Editing a minibinder against a Burkholderia carrier domain protein

The target was a carrier domain-containing protein from the Burkholderia cepacia complex, and the sequence used may be just one domain of it.

Target sequence: MSNDTRDTVRTFLQGLTNRPFIDQEENLFERGLLTSLTAMAVVDWIETTFGFTVEGDDLTQANLGSIRAIAAYIDSRLTGAAPVAAGGNACATNAA

Starting minibinder, 64 residues in three helices: SLELQAKLILSVKNAPPEEFESKLEEFKSYAEREISELSKIDPEEAAFGRKGAEKRVEKLEKLA

Folding the sequences together gives this model.
């Protein structure tokens, strides 16, 4: 479960940055691999790919600073998020 | 910065209906400024960032 998410994130980021390999512990912002602007695009990709909305409060380096952090965040949202009522109605009229 | 981005996204999500367009424009202005700065360094990354910003605006507009 965590490994599949991590590999998906790594593959996307390696393609985005044109790097042959990014270590899962590498800090993406300190290495210049990700900026606040391109992080916006990565978050949108996460939301589209995994089917949940990233909350503004979750936009932190602790959650998004490395492949490991991003994968852990995604896994926590997928296992801890059960917004059945919000998901069912919100898809028809509005999505957050 | 990532934190400023978060603050602006939250301001749009929390905006009352009468302030929604103003807050959305604030986010758009932030994104254009970041795109302009990045384009001076790496135009291809700026183009990618622009696509991401456009998708984010589209999602925020659905909150209206």

The site on the target was mostly helical. It included a stretch carrying S36, L37, M40, D44 and E47, the residues from G15 to N18, the aromatic F29, and a run of loop and helix from T53 to Q61. All structures and binding effects described here were model predictions, and experiments might show something different. At the outset, the binder could not be placed on the target with confidence.

Mutant 1. L2W, in binder helix 1, scored below the parent sequence. The edit put a bulky indole in place of a branched aliphatic side chain near the N-terminus. Neither version had a reliable binding mode, so contacts could not explain the drop. L2 was retained.

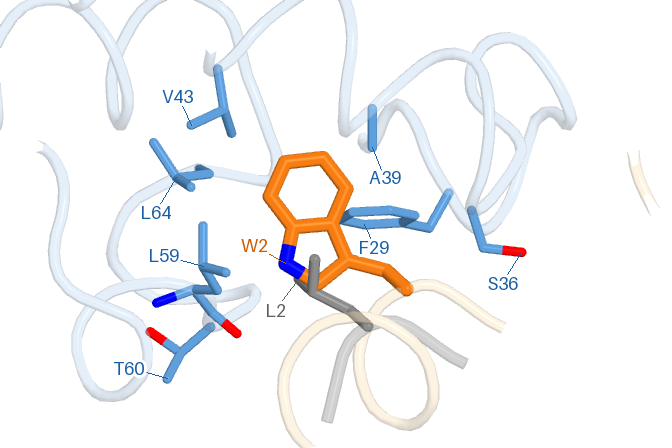
L2W near target F29, L59 and T60, with the old side chain in gray, the new one in orange and target residues in blue. Each close-up shows one of several predicted models, with close polar atoms joined by dashes; a bond that most other predictions lack is treated as absent in the text.

Mutant 2. E34N/E45P was computed to be unfavorable. It removed a negative charge from each of binder helices 2 and 3, and the binder's placement remained uncertain. Proline can disrupt a helix and asparagine is a poorer helix former than glutamate, so the fold may have suffered, but the two effects could not be separated. Both edits were dropped.

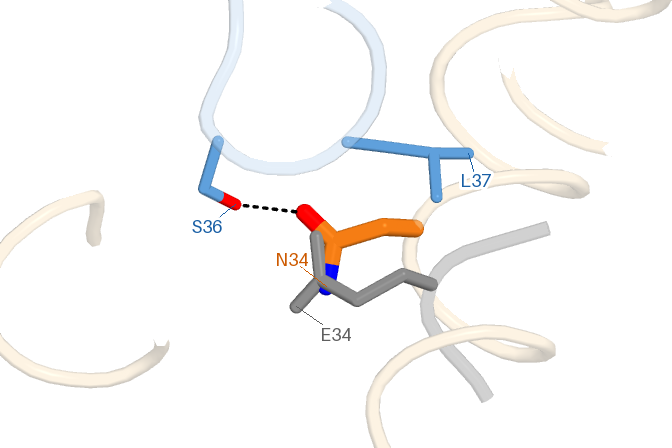
E34N beside target S36 and L37.

Mutant 3. K62H was predicted to be tolerated, scoring about level with the parent sequence. Near the end of binder helix 3, a flexible cation became a shorter, mostly neutral ring. There was still no dependable interface to inspect, and K62 stayed.

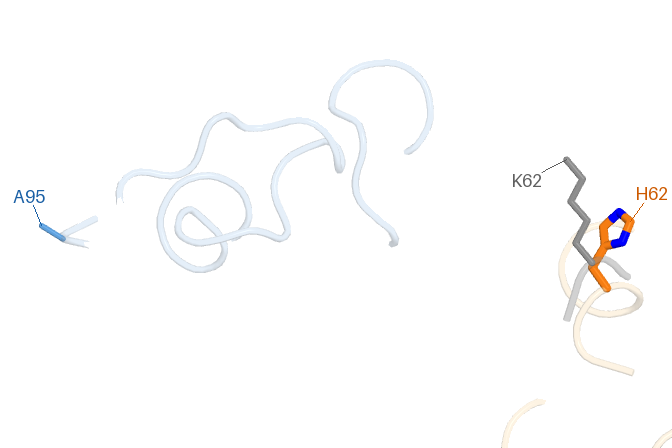
K62H with target A95.

Mutant 4. With Y30I, predicted affinity fell. Binder helix 2 lost an aromatic ring and its hydroxyl and received a beta-branched side chain. Because neither design docked convincingly, the cost could not be traced to a target contact. The parent sequence kept Y30.

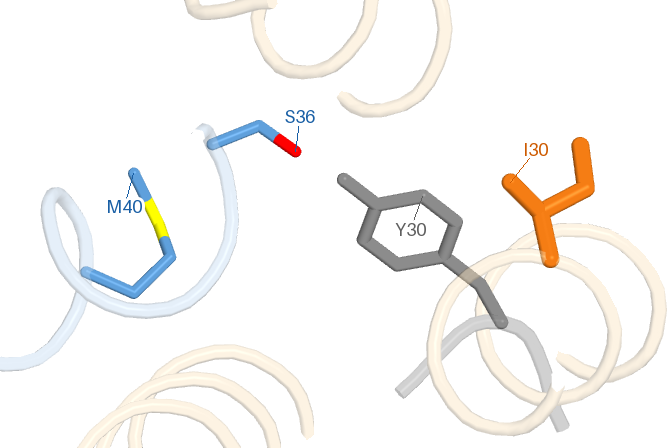
Y30I near target S36 and M40.

Mutant 5. L10K/A53F/K59R scored about the same as the parent sequence. These edits added a charge to binder helix 1, while helix 3 gained an aromatic ring and exchanged one cation for another. The complex remained poorly defined, and opposing effects could have cancelled. None of the edits was carried forward.

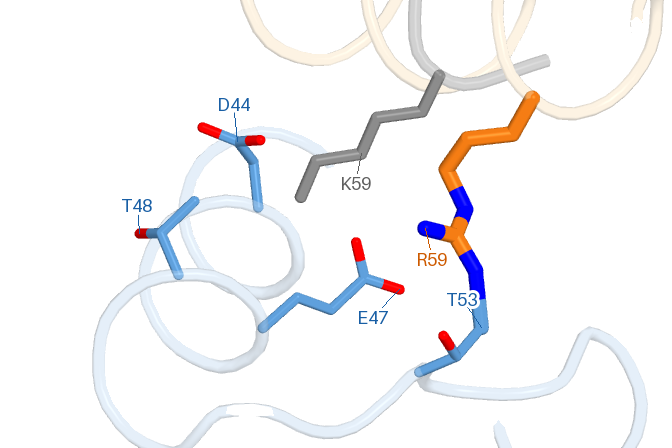
K59R among target D44, E47, T48 and T53.

Mutant 6. Q5E/A6K/E45Q scored far above the parent sequence, and the binder now took up a well-defined position. On binder helix 1, E5 lay against target S36 and M40. Binder K6 rested on target D57 and L59 and hydrogen-bonded to the D57 backbone. Lysine offers a long hydrocarbon stem for packing and an amine that can donate to a carbonyl, both of which alanine lacks. On helix 3, binder Q45 only grazed target L16, T17, L33 and T38, although removing a charge beside these uncharged residues may have helped. No single edit could be credited, and all three entered the parent sequence.

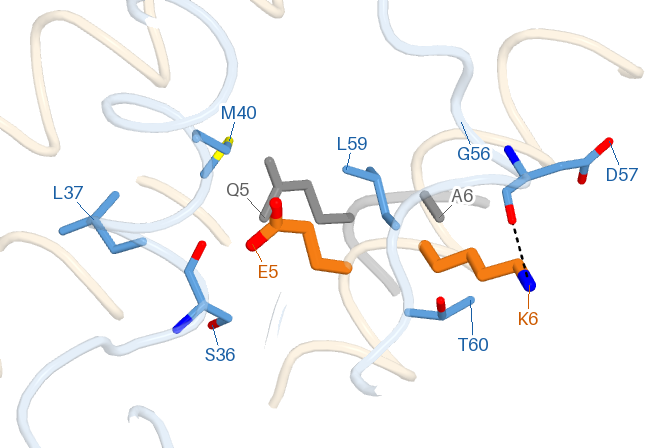
Q5E and A6K with target S36, M40, D57 and L59.

Mutant 7. L2F was predicted to be damaging. Binder L2 had nestled against target F29, L59, T60 and Q61. The phenylalanine kept all of these except Q61 and also reached target S36, A39 and M40. Other contacts shifted too: binder E5 left target S36 for L37, where it gained a backbone hydrogen bond, and binder R56 formed a salt bridge with target D44. Binder K6, however, lost both its packing and its hydrogen bond at target D57. The larger ring probably displaced helix 1, at a cost that the new contacts did not repay. L2 was kept.

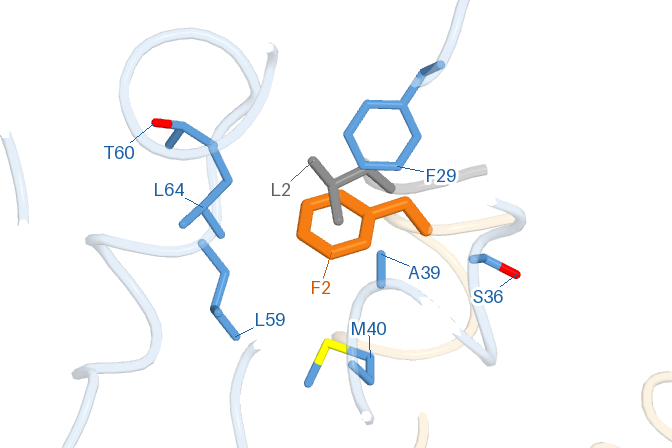
L2F among target F29, S36, A39, M40, L59 and T60.

Mutant 8. K13T/F48K was computed to be favorable. In helix 1, binder K13 gave up a salt bridge with target E55, and the threonine found no lasting partner. In helix 3, binder F48 had leaned on target L16 and A41, whereas K48 kept the L16 contact and added a hydrogen bond to its backbone. Farther along that helix, binder R56 gained a salt bridge with target E47, and binder K59 settled against the same glutamate. A better seating of helix 3 may have outweighed the lost ion pair, though neither edit was tested alone. Both were carried forward.

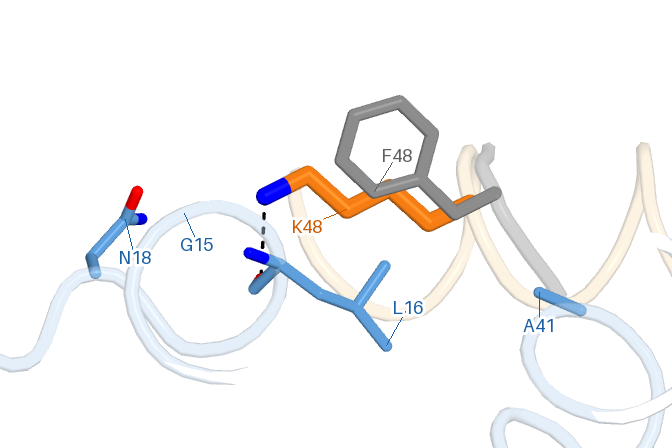
F48K beside target G15, L16, N18 and A41.

Mutant 9. With R56Q, predicted affinity rose. Binder R56, in helix 3, had lain against target M40 while pairing with target E47. Glutamine preserved the M40 contact and gave up the salt bridge, and binder K59 gained a hydrogen bond to the backbone of target V54. One reading is that a shorter, neutral side chain was enough to cover the methionine and relieved crowding or repulsion around the nearby lysine. Q56 joined the parent sequence.

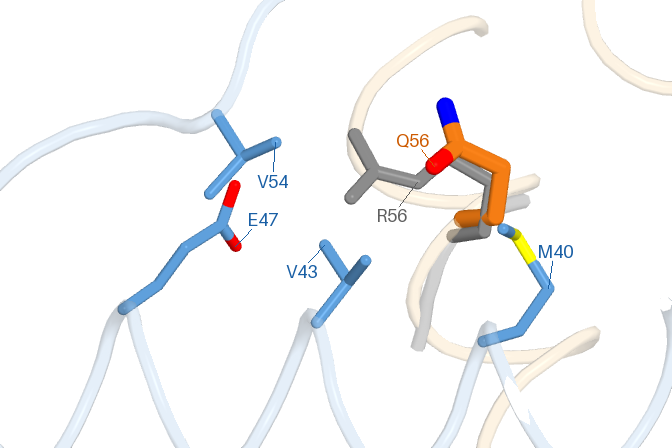
R56Q with target M40, V43, E47 and V54.

Mutant 10. L10T left predicted affinity essentially unchanged. On helix 1, binder L10 had covered target G56 and D57. Threonine replaced that packing with a hydrogen bond to D57, while binder K6 lost its own bond to the D57 backbone. The new polar contact appeared only to offset what was lost, and the parent sequence kept L10.

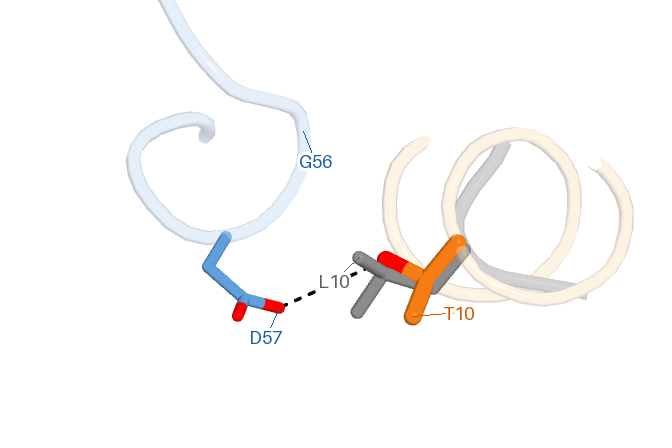
L10T next to target G56 and D57.

Mutant 11. Y30W/R50M scored below the parent sequence. Binder Y30 had hydrogen-bonded from helix 2 to target S36. Tryptophan still touched that serine but made no such bond, although the backbone of binder S1 gained one to it. In helix 3, binder R50 had only brushed target L37, and methionine made no persistent contact. Loss of the tyrosine hydroxyl was a plausible cause, consistent with the earlier Y30I result, but an effect on the fold or a cost from R50M could not be excluded. Neither edit was kept.

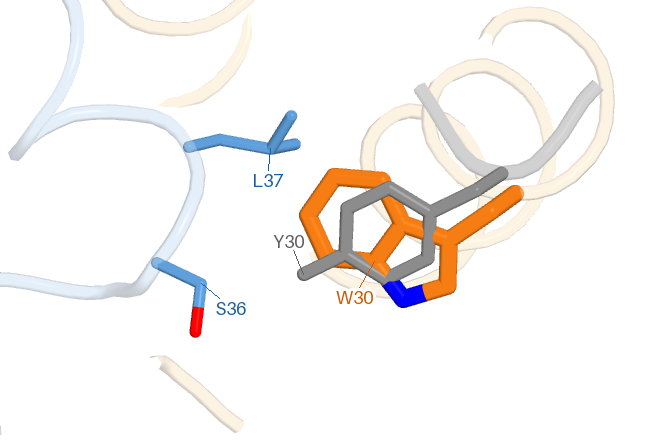
Y30W beside target S36 and L37.

Mutant 12. I35Y was predicted to be advantageous. The local contacts did not explain this, since binder I35 in helix 2 had packed against target L37 and the tyrosine scarcely reached it. The visible gain was on helix 1, where binder I9 came into contact with target M40. The larger side chain may have adjusted how the binder's helices sat together and so helped indirectly. Y35 was carried forward.

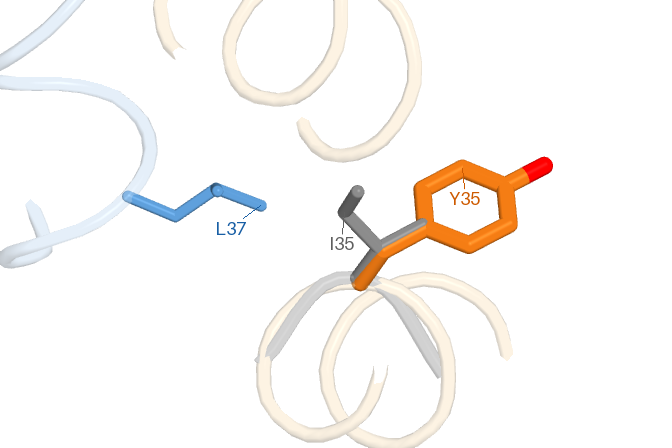
I35Y with target L37.

Mutant 13. L2Y scored far below the parent sequence. Where binder L2 had fitted against target F29, L59, T60 and Q61, the mutant could no longer be docked reliably. Tryptophan, phenylalanine and tyrosine had now each fared worse than leucine, albeit in different backgrounds, suggesting that aromatic bulk did not suit this position. Tyrosine may have carried the added cost of burying a hydroxyl against nonpolar side chains. L2 remained.

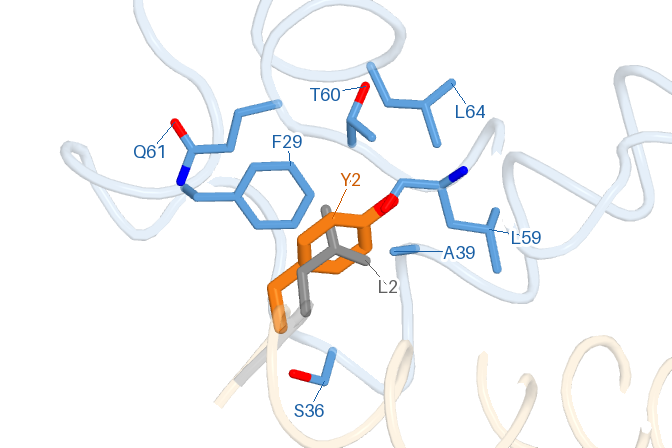
L2Y among target F29, L59, T60 and Q61.

Mutant 14. K6M/I9A was computed to be strongly unfavorable. Binder K6 had hydrogen-bonded to the backbone of target D57 and lain along D57, L59 and T60, while binder I9 had covered target M40. With both helix 1 residues changed, the binding mode became uncertain. Methionine has much of lysine's length but cannot donate that hydrogen bond, and alanine was probably too short to reach M40. Either loss, or both, could have been responsible, and the pair was discarded.

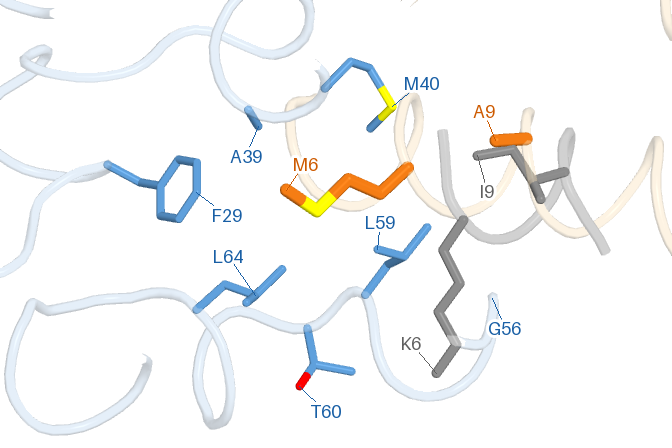
K6M and I9A with target F29, M40, G56, L59 and T60.

Mutant 15. With E34I, predicted affinity fell sharply. Binder E34, in helix 2, had rested against target L37, and the mutant had no trustworthy placement. That contact alone did not account for so large a loss, since isoleucine might seem a natural partner for leucine. Glutamate's flexible stem may have packed while its charged tip stayed in water, or it may have supported the helix. Either idea would also fit the earlier mutant containing E34N. The parent sequence kept E34.

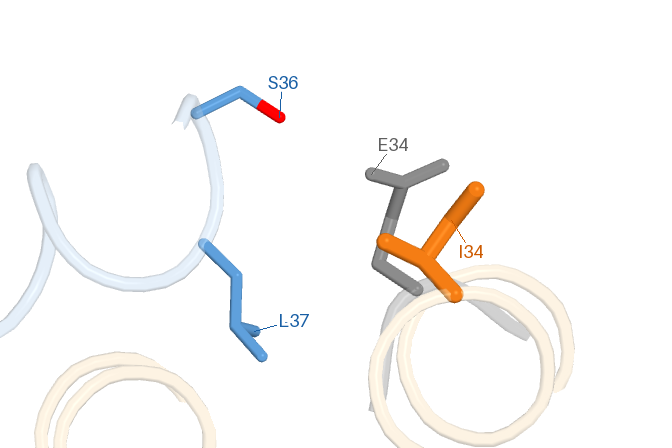
E34I laid onto the pose of the parent sequence, beside target S36 and L37.

Mutant 16. K59N was predicted to be severely damaging. From helix 3, binder K59 had lain along target E47, formed a salt bridge with it and hydrogen-bonded to the backbone of target V54. With asparagine, the complex was no longer well defined. A short, neutral amide cannot form the ion pair and probably could not span the distance to the backbone. As a single edit, this gave direct support for the importance of K59, which was retained.

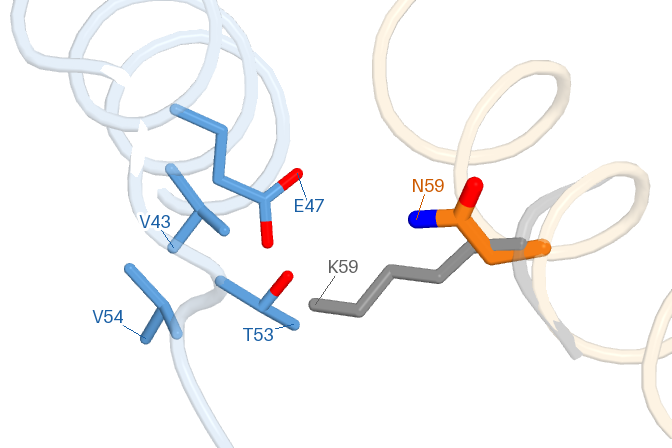
K59N overlaid on the pose of the parent sequence, with target V43, E47, T53 and V54.

Mutant 17. Y30Q/K59Y scored far below the parent sequence. The edits replaced binder Y30, the hydrogen-bond partner of target S36, and binder K59, the link to target E47 and V54. No reliable binding mode remained. Glutamine can hydrogen-bond but lacks tyrosine's reach and ring, and tyrosine offers no positive charge to a glutamate. The K59N result suggested that losing the lysine could have been enough, though Y30Q may have contributed. Neither edit was adopted.

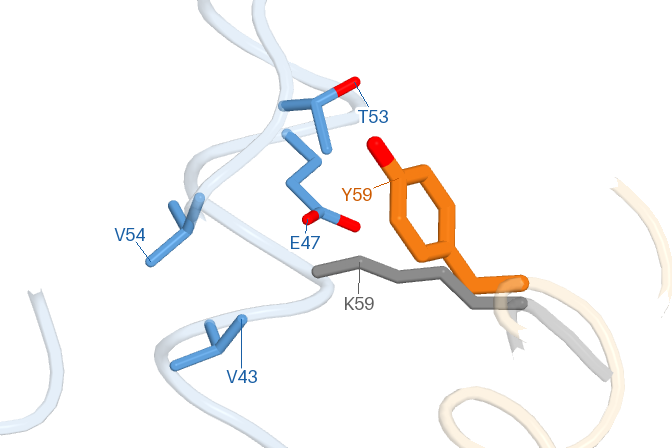
K59Y superimposed on the pose of the parent sequence, near target V43, E47, T53 and V54.

The best design overall was mutant 12, which carried Q5E/A6K/K13T/I35Y/E45Q/F48K/R56Q. It scored far above the starting design, and its interface was predicted with confidence.

Final sequence: SLELEKKLILSVTNAPPEEFESKLEEFKSYAEREYSELSKIDPEQAAKGRKGAEKQVEKLEKLA

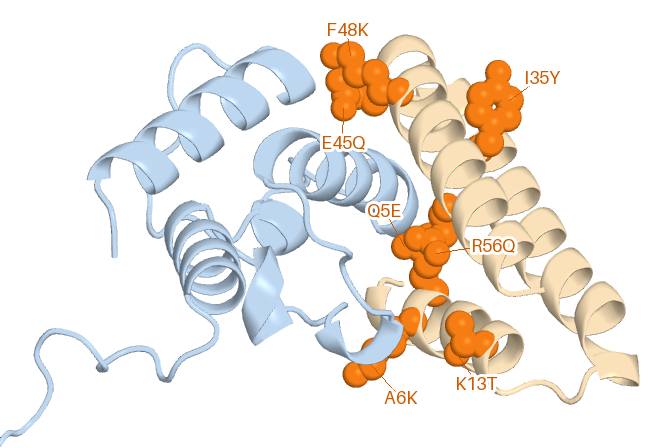
The whole final complex, with the target in pale blue, the binder in pale orange and side chains that differ from the start as orange spheres.

The predictions favored a binder that combined aliphatic packing with hydrogen bonds to the target's backbone. On binder helix 1, this meant leucine at position 2 against target F29 and L59 to Q61, and lysine at position 6 reaching the backbone of target D57. Binder E5 and I9 covered target M40, while position 10 accepted either leucine or threonine. On binder helix 2, the preferred residues were tyrosine at 30, bonded to target S36, glutamate at 34 beside target L37, and tyrosine at 35, whose benefit seemed indirect.

On binder helix 3, the predictions favored long polar side chains. Binder E44 hydrogen-bonded to target N18, and binder Q45 and K48 to the backbone of target L16, while binder K55 lay against target D44, although none of these was tested alone. Neutral glutamine was preferred to arginine at binder position 56, over target M40, and lysine at 59 engaged both target E47 and the V54 backbone.

The edits to avoid, by these predictions, were aromatic rings at binder position 2, isoleucine at 34, replacement of Y30 or K59, and removal of K6 and I9 together. Extra bulk or an extra salt bridge was no guarantee of higher predicted affinity, and the favored side chains appeared to be those that fitted while letting their neighbors reach the target's backbone.